Client: Here are the two sequences.
The target, a RelE family toxin from a Lactobacillales toxin-antitoxin system: MEKPEFETYKRPNGHDEFDEWLQQLPIKDRAKLLQVITDTQDQGLLVAQRMTWVKKIASAKNVYELRSKVSSNIQRALYFHVKGPNVAVKFN
The starting nanobody: QVQLVESGGGLVQAGGSLRLSCAASGFTFRFNPMAWYRQAPGKEREWVAAIDPDGDDTKYADSVKGRFTISRDNAKNTVYLQMNSLKPEDTAVYYCYVYRSRDYWGQGTQVTVSA

Co-folded model of the target and the binder:
């Protein structure tokens, strides 16, 4: 089973909007989101979908949501597939 | 340490109902999705159902959709599996499960469905 690899989209000038957003999250929210990303890379997308870590967005082709929760805060990161065996993540 | 303790298994006639419980400790239960798996004799362990931390998103194996309902009570650190319209093929050991950097399993509870 191929394991996904998540990456962020960087603008041509090197600006990384996801990384900037990530750094602005409270420490616990950031840690939980990174944990879910790491677990998804380790376990694969089938397991991640079964365990509700990710879900397909029904209204859009090739758009998925990775979700994490700490307390009452829910973080949602959208991603899409860009290459054959690898998965790239673009967060909004 | 993570502990998962299942209860509520037993013998039930086909068409009957049973409610399984899994008491969890040793981790922050409300932040973690939970799942149920089952294993019949001579078969591999199979995924049955999962529930997100808030209980808003649930997933089911096709073989149990419409008959089983997963739920959770975060105040009691407990996940449940309500099993209705039971069939002999539902006979298995049922395991509570969480993934936190590795797999954690309960000891399991036996469900036996007689014809």
Where is the site?

Consultant: It spans the target's helical residues Lys32, Gln35, Asp39, Gln43 and Gln49 to Met51, loop residues Thr52, Trp53 and Ser71, and strand residues Lys55, Arg67, Lys69, Val70 and Ile74. Numbering runs sequentially along each chain, not by an antibody scheme. All structures and binding effects here are computed, not measured. Each step is compared with the baseline, the best design so far. Initially that is the starting nanobody, which the modelling cannot place reliably.

Client: What do the binder's CDR1 mutations Asn32 to Thr and Ala35 to Val do?

Consultant: They are predicted to be deleterious. Both add branched side chains, but with no dependable pose before or after, contacts cannot explain the loss.

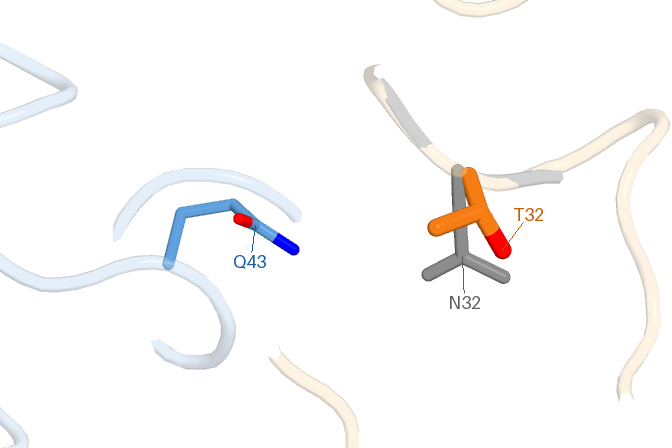
Asn32 to Thr near target Gln43, with the old binder overlaid on the new pose, the old side chain gray, the new one orange and target residues blue. Throughout, dashed lines are the polar contacts of just the one model drawn; a bond that most other predictions lack is treated as absent in the text.

Client: How about Pro33 to Thr in CDR1, with Ile51 to Pro and Asp52 to Ser in CDR2?

Consultant: That variant is predicted to bind more weakly. Removing one proline and adding another could reshape the loops, though the binding position remains uncertain.

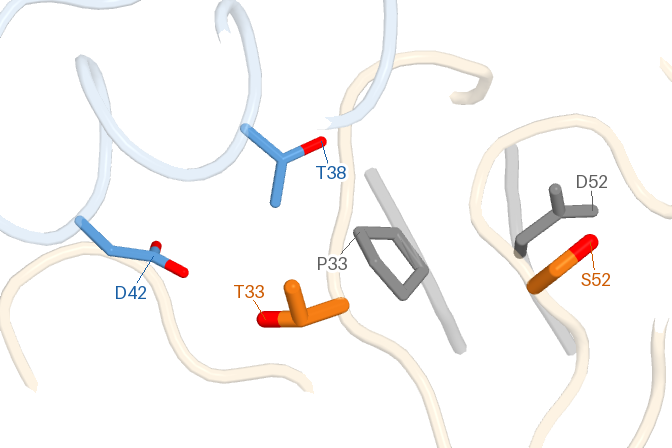
Pro33 to Thr and Asp52 to Ser near target Thr38 and Asp42, with the old binder overlaid on the new pose.

Client: And Ala50 to Tyr in CDR2, with Tyr99 to His in CDR3?

Consultant: Weaker binding is predicted. There is still no trustworthy pose, and neither mutation can be singled out.

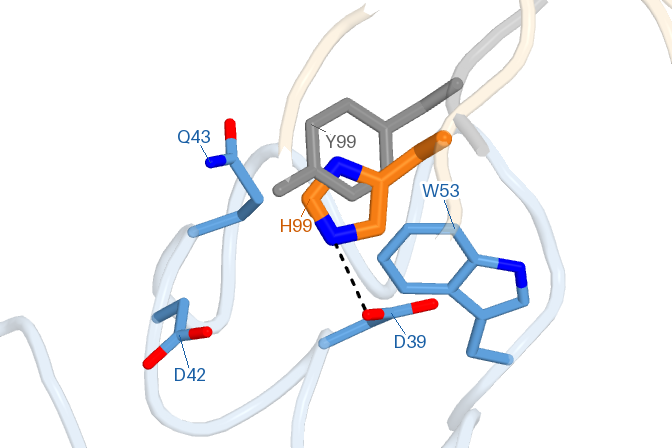
Tyr99 to His with target Asp39, Asp42, Gln43 and Trp53.

Client: What about Asn32 to Glu and Ala50 to Phe?

Consultant: The pair is predicted to be deleterious. It adds a negative charge and a bulky ring without settling the binder anywhere.

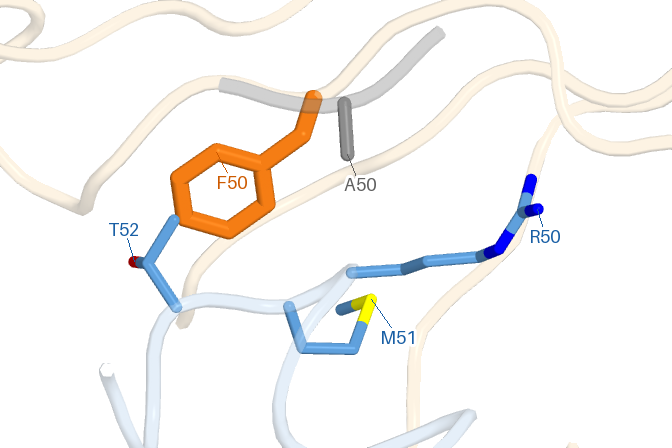
Ala50 to Phe with target Arg50, Met51 and Thr52.

Client: Suppose Arg30 goes to Leu, Ala50 to His and Tyr97 to Val.

Consultant: This step, touching every CDR, is predicted to weaken binding, again without a reliable pose. Each ring tried at binder position 50 accompanies a loss, so space there may be limited, but other mutations always come with it. The start remains the baseline.

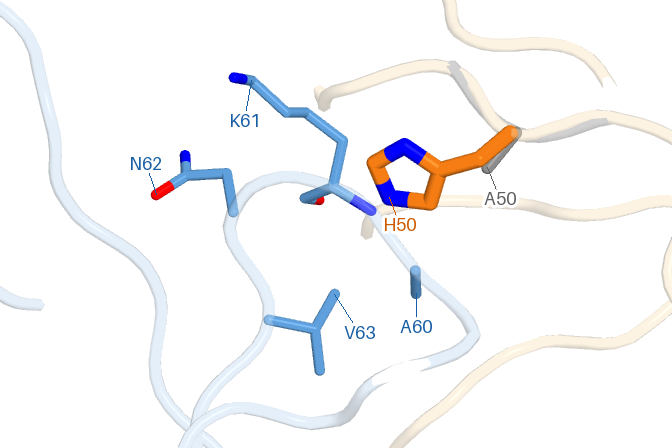
Ala50 to His near target Ala60 through Val63, with the old binder overlaid on the new pose.

Client: What happens with Phe31 to Tyr, Ile51 to Val and Tyr99 to His?

Consultant: The design is predicted to bind more tightly and becomes the baseline. A credible pose emerges. In CDR1, Tyr31 rests against the target's Val70 and Ser71, hydrogen-bonds to the Ser71 backbone, and makes a backbone hydrogen bond with target Lys32. Binder His99 lies against the target's Trp53 and Asp39 and hydrogen-bonds to that aspartate, a natural role for a polar ring. Val51 only grazes target Thr52. The credit cannot be divided, and His99 does not rescue the earlier variant carrying Tyr50.

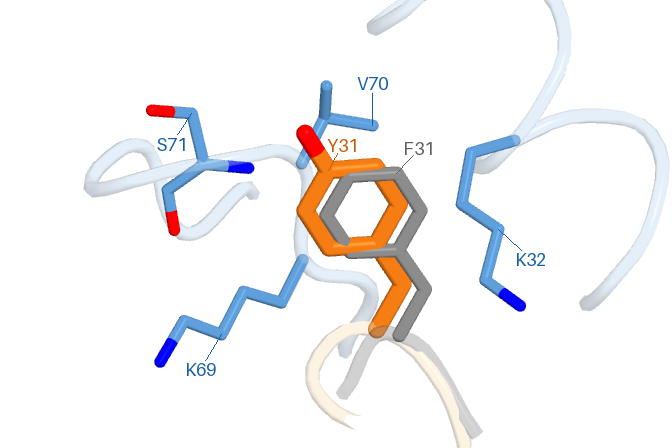
Phe31 to Tyr with target Lys32, Lys69, Val70 and Ser71.

Client: What of Asp52 to Asn and Asp57 to Glu, both in CDR2?

Consultant: They are predicted to be neutral, so the baseline stays. Both positions touch target Thr52 before and after. The longer Glu57 reaches a salt bridge with target Arg67, and binder Pro33 gains contact with target Met51, yet these bring no net benefit.

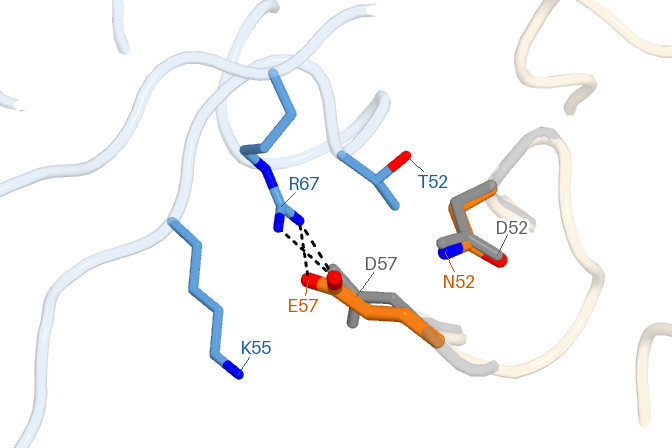
Asp57 to Glu and Asp52 to Asn with target Thr52, Lys55 and Arg67.

Client: And Asp57 to Glu with Arg30 to Asp and Ser101 to Gly?

Consultant: This variant is predicted to bind much more tightly, and all three mutations carry forward. Binder Arg30 only brushes target Lys69, whereas Asp30 makes a backbone hydrogen bond with it. Replacing a positive charge with a negative one plausibly suits that lysine. In CDR3, Ser101 scarcely meets the target's Gln35 and Asp39, while the flexible Gly101 forms a backbone hydrogen bond with Asp39. Glu57 again pairs with Arg67.

The gain comes despite binder Asn32 losing its hydrogen bond to target Lys32, and binder Pro53 leaving Lys69. Since Glu57 also appears in the neutral step, positions 30 and 101 are the likelier contributors.

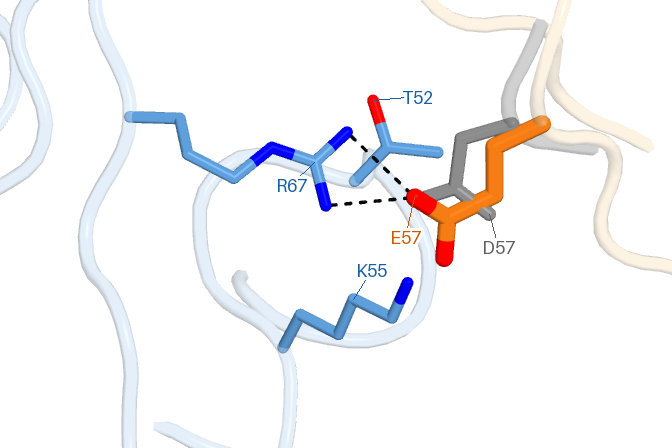
Asp57 to Glu with target Thr52, Lys55 and Arg67.

Client: What do Asn32 to Glu and Asp52 to Asn do now?

Consultant: They are predicted to be beneficial, and both enter the baseline. Binder Asn32 hardly reaches target Lys32, but the longer, charged Glu32 forms a salt bridge with it. Asn52 keeps the contact with target Thr52. Binder Pro53 returns to Lys69, while Tyr31 loses its backbone bond to Lys32. The salt bridge is a plausible cause, though not isolated. Glu32 also features in the early loss with Phe50, so its setting seems to matter.

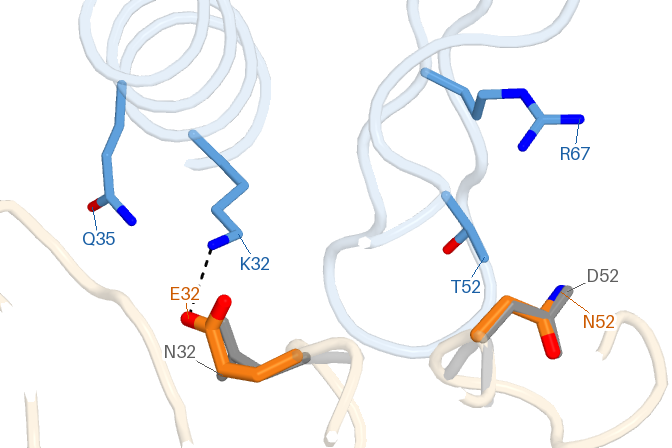
Asp52 to Asn and Asn32 to Glu with target Lys32, Gln35, Thr52 and Arg67.

Client: How do Tyr31 to Glu and Gly101 to Leu fare?

Consultant: Predicted binding is essentially unchanged, and neither is kept. Like tyrosine, Glu31 touches target Val70 and hydrogen-bonds to the Ser71 backbone. It gives up packing on Ser71 but adds a backbone bond with target Lys32. Leu101 trades the bond to target Asp39 for contact with Gln35, and binder Pro53 leaves Lys69. Gains and losses may cancel.

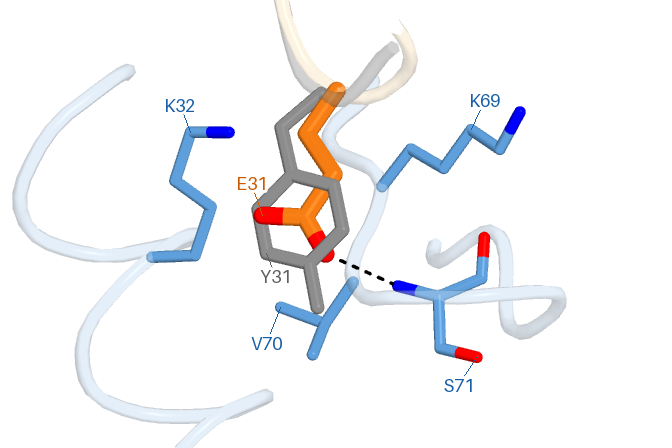
Tyr31 to Glu with target Lys32, Lys69, Val70 and Ser71.

Client: What about Tyr31 to Phe, Glu32 to Thr and His99 to Lys?

Consultant: That design is predicted to bind far more weakly. Phe31, lacking the hydroxyl, loses the Ser71 bond and shifts onto the target's Lys32 and Lys69. Thr32 gives up the salt bridge and finds no lasting partner. Lys99 keeps histidine's packing and pairs with target Asp42, but drops the hydrogen bond to Asp39. Binder Pro33 and Asp54 also lose packing on target Met51 and Lys69 respectively, while binder Lys59 meets target Arg50. The new contacts apparently cannot replace the lost ones.

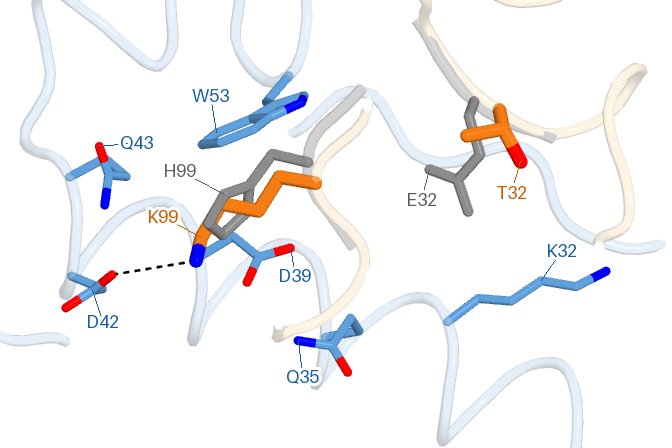
His99 to Lys and Glu32 to Thr with target Lys32, Gln35, Asp39, Asp42, Gln43 and Trp53.

Client: And Pro33 to Ala with Arg102 to Gly?

Consultant: The predicted effect is neutral, leaving the baseline in place. Pro33 touches the target's Met51 and Trp53, and the smaller alanine keeps only Met51, suggesting that this Trp53 contact is dispensable. Position 102 in CDR3 has no persistent contact either way.

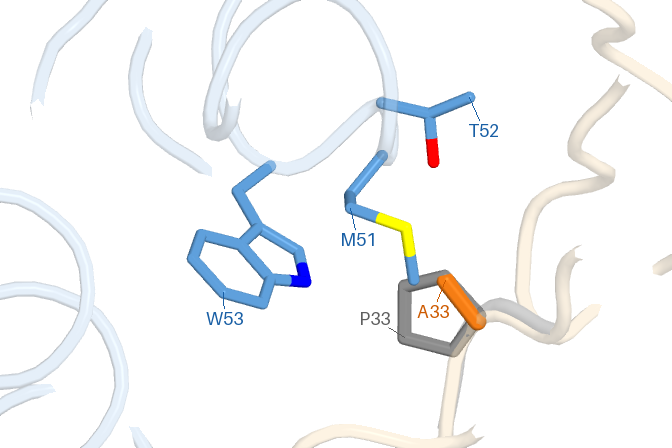
Pro33 to Ala with target Met51, Thr52 and Trp53.

Client: Suppose Tyr31 goes to Trp, Pro33 to Glu and Glu57 to Asn.

Consultant: These mutations are predicted to be strongly deleterious, and the pose becomes unreliable. Tryptophan may fit poorly at the target's Val70 and Ser71, Glu33 puts a charge where proline meets hydrophobic Met51 and Trp53, and Asn57 cannot form a salt bridge with Arg67. Any of these could contribute.

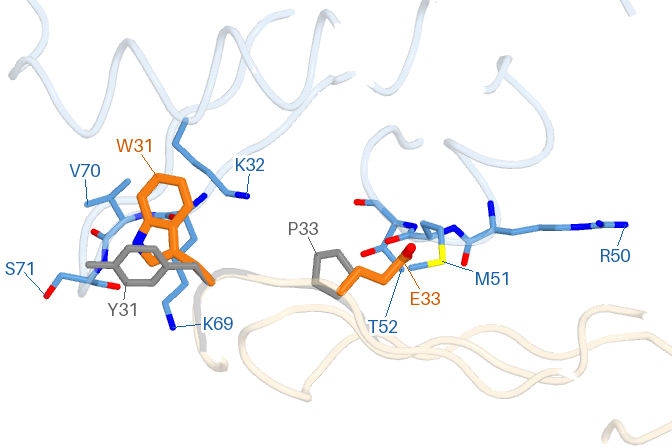
Tyr31 to Trp and Pro33 to Glu, overlaid on the baseline's pose, with target Lys32, Met51, Val70 and Ser71.

Client: What happens with Pro53 to Asp, Asp54 to Gly and Asp103 to Leu?

Consultant: Binding is predicted to weaken. In CDR2, Asp53 keeps proline's contact with target Lys69 and forms salt bridges with it and Arg67. However, Gly54 loses aspartate's packing and salt bridge with Lys69, Glu57 loses Arg67, and Pro33 leaves target Met51. Leu103 in CDR3 gives up a marginal contact with target Gln43, while Tyr31 regains its backbone bond to Lys32. The new acid seems to take over existing pairings rather than add to them.

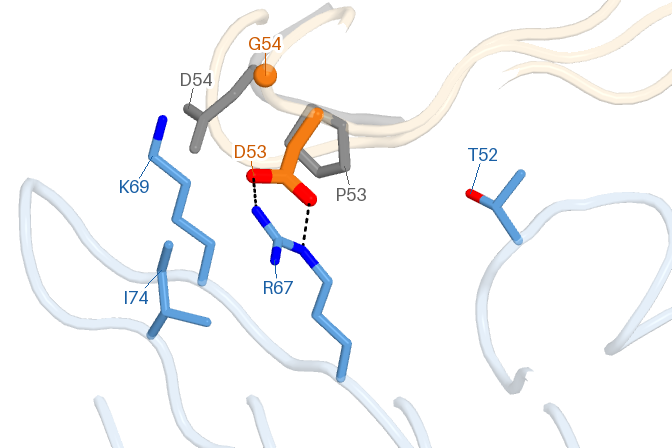
Pro53 to Asp and Asp54 to Gly with target Thr52, Arg67, Lys69 and Ile74.

Client: How about Tyr31 to Thr, Pro53 to Glu and Arg100 to Thr?

Consultant: This step is predicted to be neutral and is not carried forward. Thr31 loses target Ser71 but keeps Val70, touches Lys69 and makes a backbone bond with Lys32. Glu53 stays against Lys69 and, along with binder Asp54, pairs with Arg67. Glu57 leaves the target's Thr52 and Arg67 for Lys55. In CDR3, Thr100 sheds faint contacts with target Gln35 and Asp39, and His99 swaps packing on Gln43 for a hydrogen bond. The basic patch appears to accept several arrangements of acids.

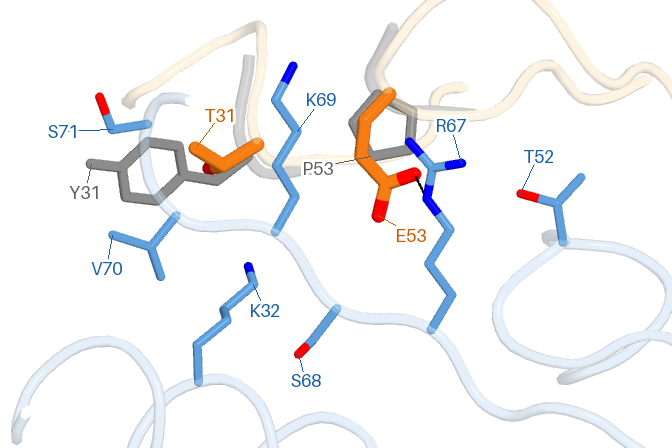
Tyr31 to Thr and Pro53 to Glu with target Lys32, Arg67, Lys69, Val70 and Ser71.

Client: And Tyr31 to His with His99 to Leu?

Consultant: The variant is predicted to bind more weakly. His31 retains target Val70 and the Ser71 backbone bond, though not the packing on Ser71. Leu99 still touches the target's Asp39, Gln43 and Trp53, but its side chain cannot hydrogen-bond to Asp39. As Glu31 makes a similar sacrifice in a neutral step, position 99 is the likelier cause.

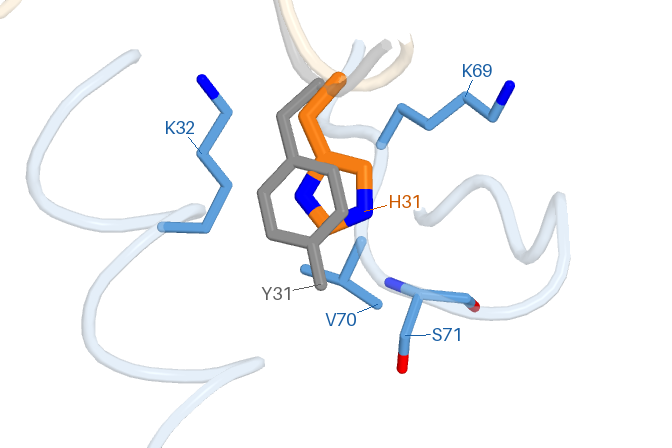
Tyr31 to His with target Lys32, Lys69, Val70 and Ser71.

Client: What about Asp30 to Phe, Pro33 to Asp and Asp54 to Gly?

Consultant: Much weaker binding is predicted, with no dependable pose. In the baseline, Asp30 and Asp54 both form salt bridges with target Lys69. This step removes those acids and puts a charge at position 33, beside the target's Met51 and Trp53. Either could plausibly unsettle the interface.

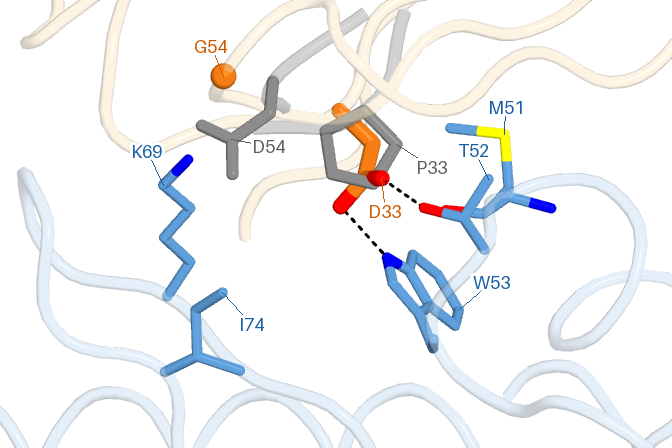
Pro33 to Asp and Asp54 to Gly with target Met51, Thr52, Trp53, Lys69 and Ile74.

Client: Which design is best overall?

Consultant: The baseline carrying Asp30, Tyr31, Glu32, Val51, Asn52, Glu57, His99 and Gly101. It is predicted to bind far more tightly than the start, with moderate confidence in its interface.
Its sequence is: QVQLVESGGGLVQAGGSLRLSCAASGFTFDYEPMAWYRQAPGKEREWVAAVNPDGDETKYADSVKGRFTISRDNAKNTVYLQMNSLKPEDTAVYYCYVHRGRDYWGQGTQVTVSA

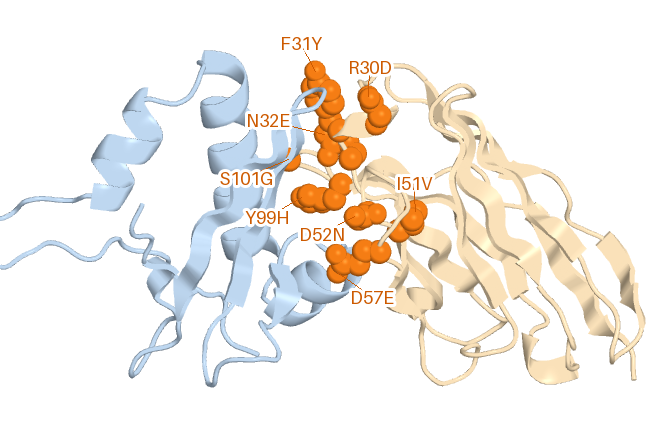
The whole final complex, with the target pale blue, the binder pale orange and side chains that differ from the start as orange spheres.

Client: So what does this target want from a binder?

Consultant: The predictions favor acids facing its basic residues: binder Asp30 and Asp54 at Lys69, Glu32 at Lys32, and Glu57 at Arg67. They favor His99, which both packs on target Trp53 and hydrogen-bonds to Asp39, with Gly101 offering a backbone bond there. Binder Tyr31 suits the target's Val70 and Ser71, though Glu and Thr are tolerated in combination with other mutations.

Target Met51 sits against the binder's small, nonpolar Pro33, Ala35 and Ala50, plus Tyr97, while framework Trp47 meets target Arg50. The predictions argue against acids at binder position 33, rings at 50, glycine at 54, and Lys or Leu in place of His99. Each of those warnings is an inference from mutations made together.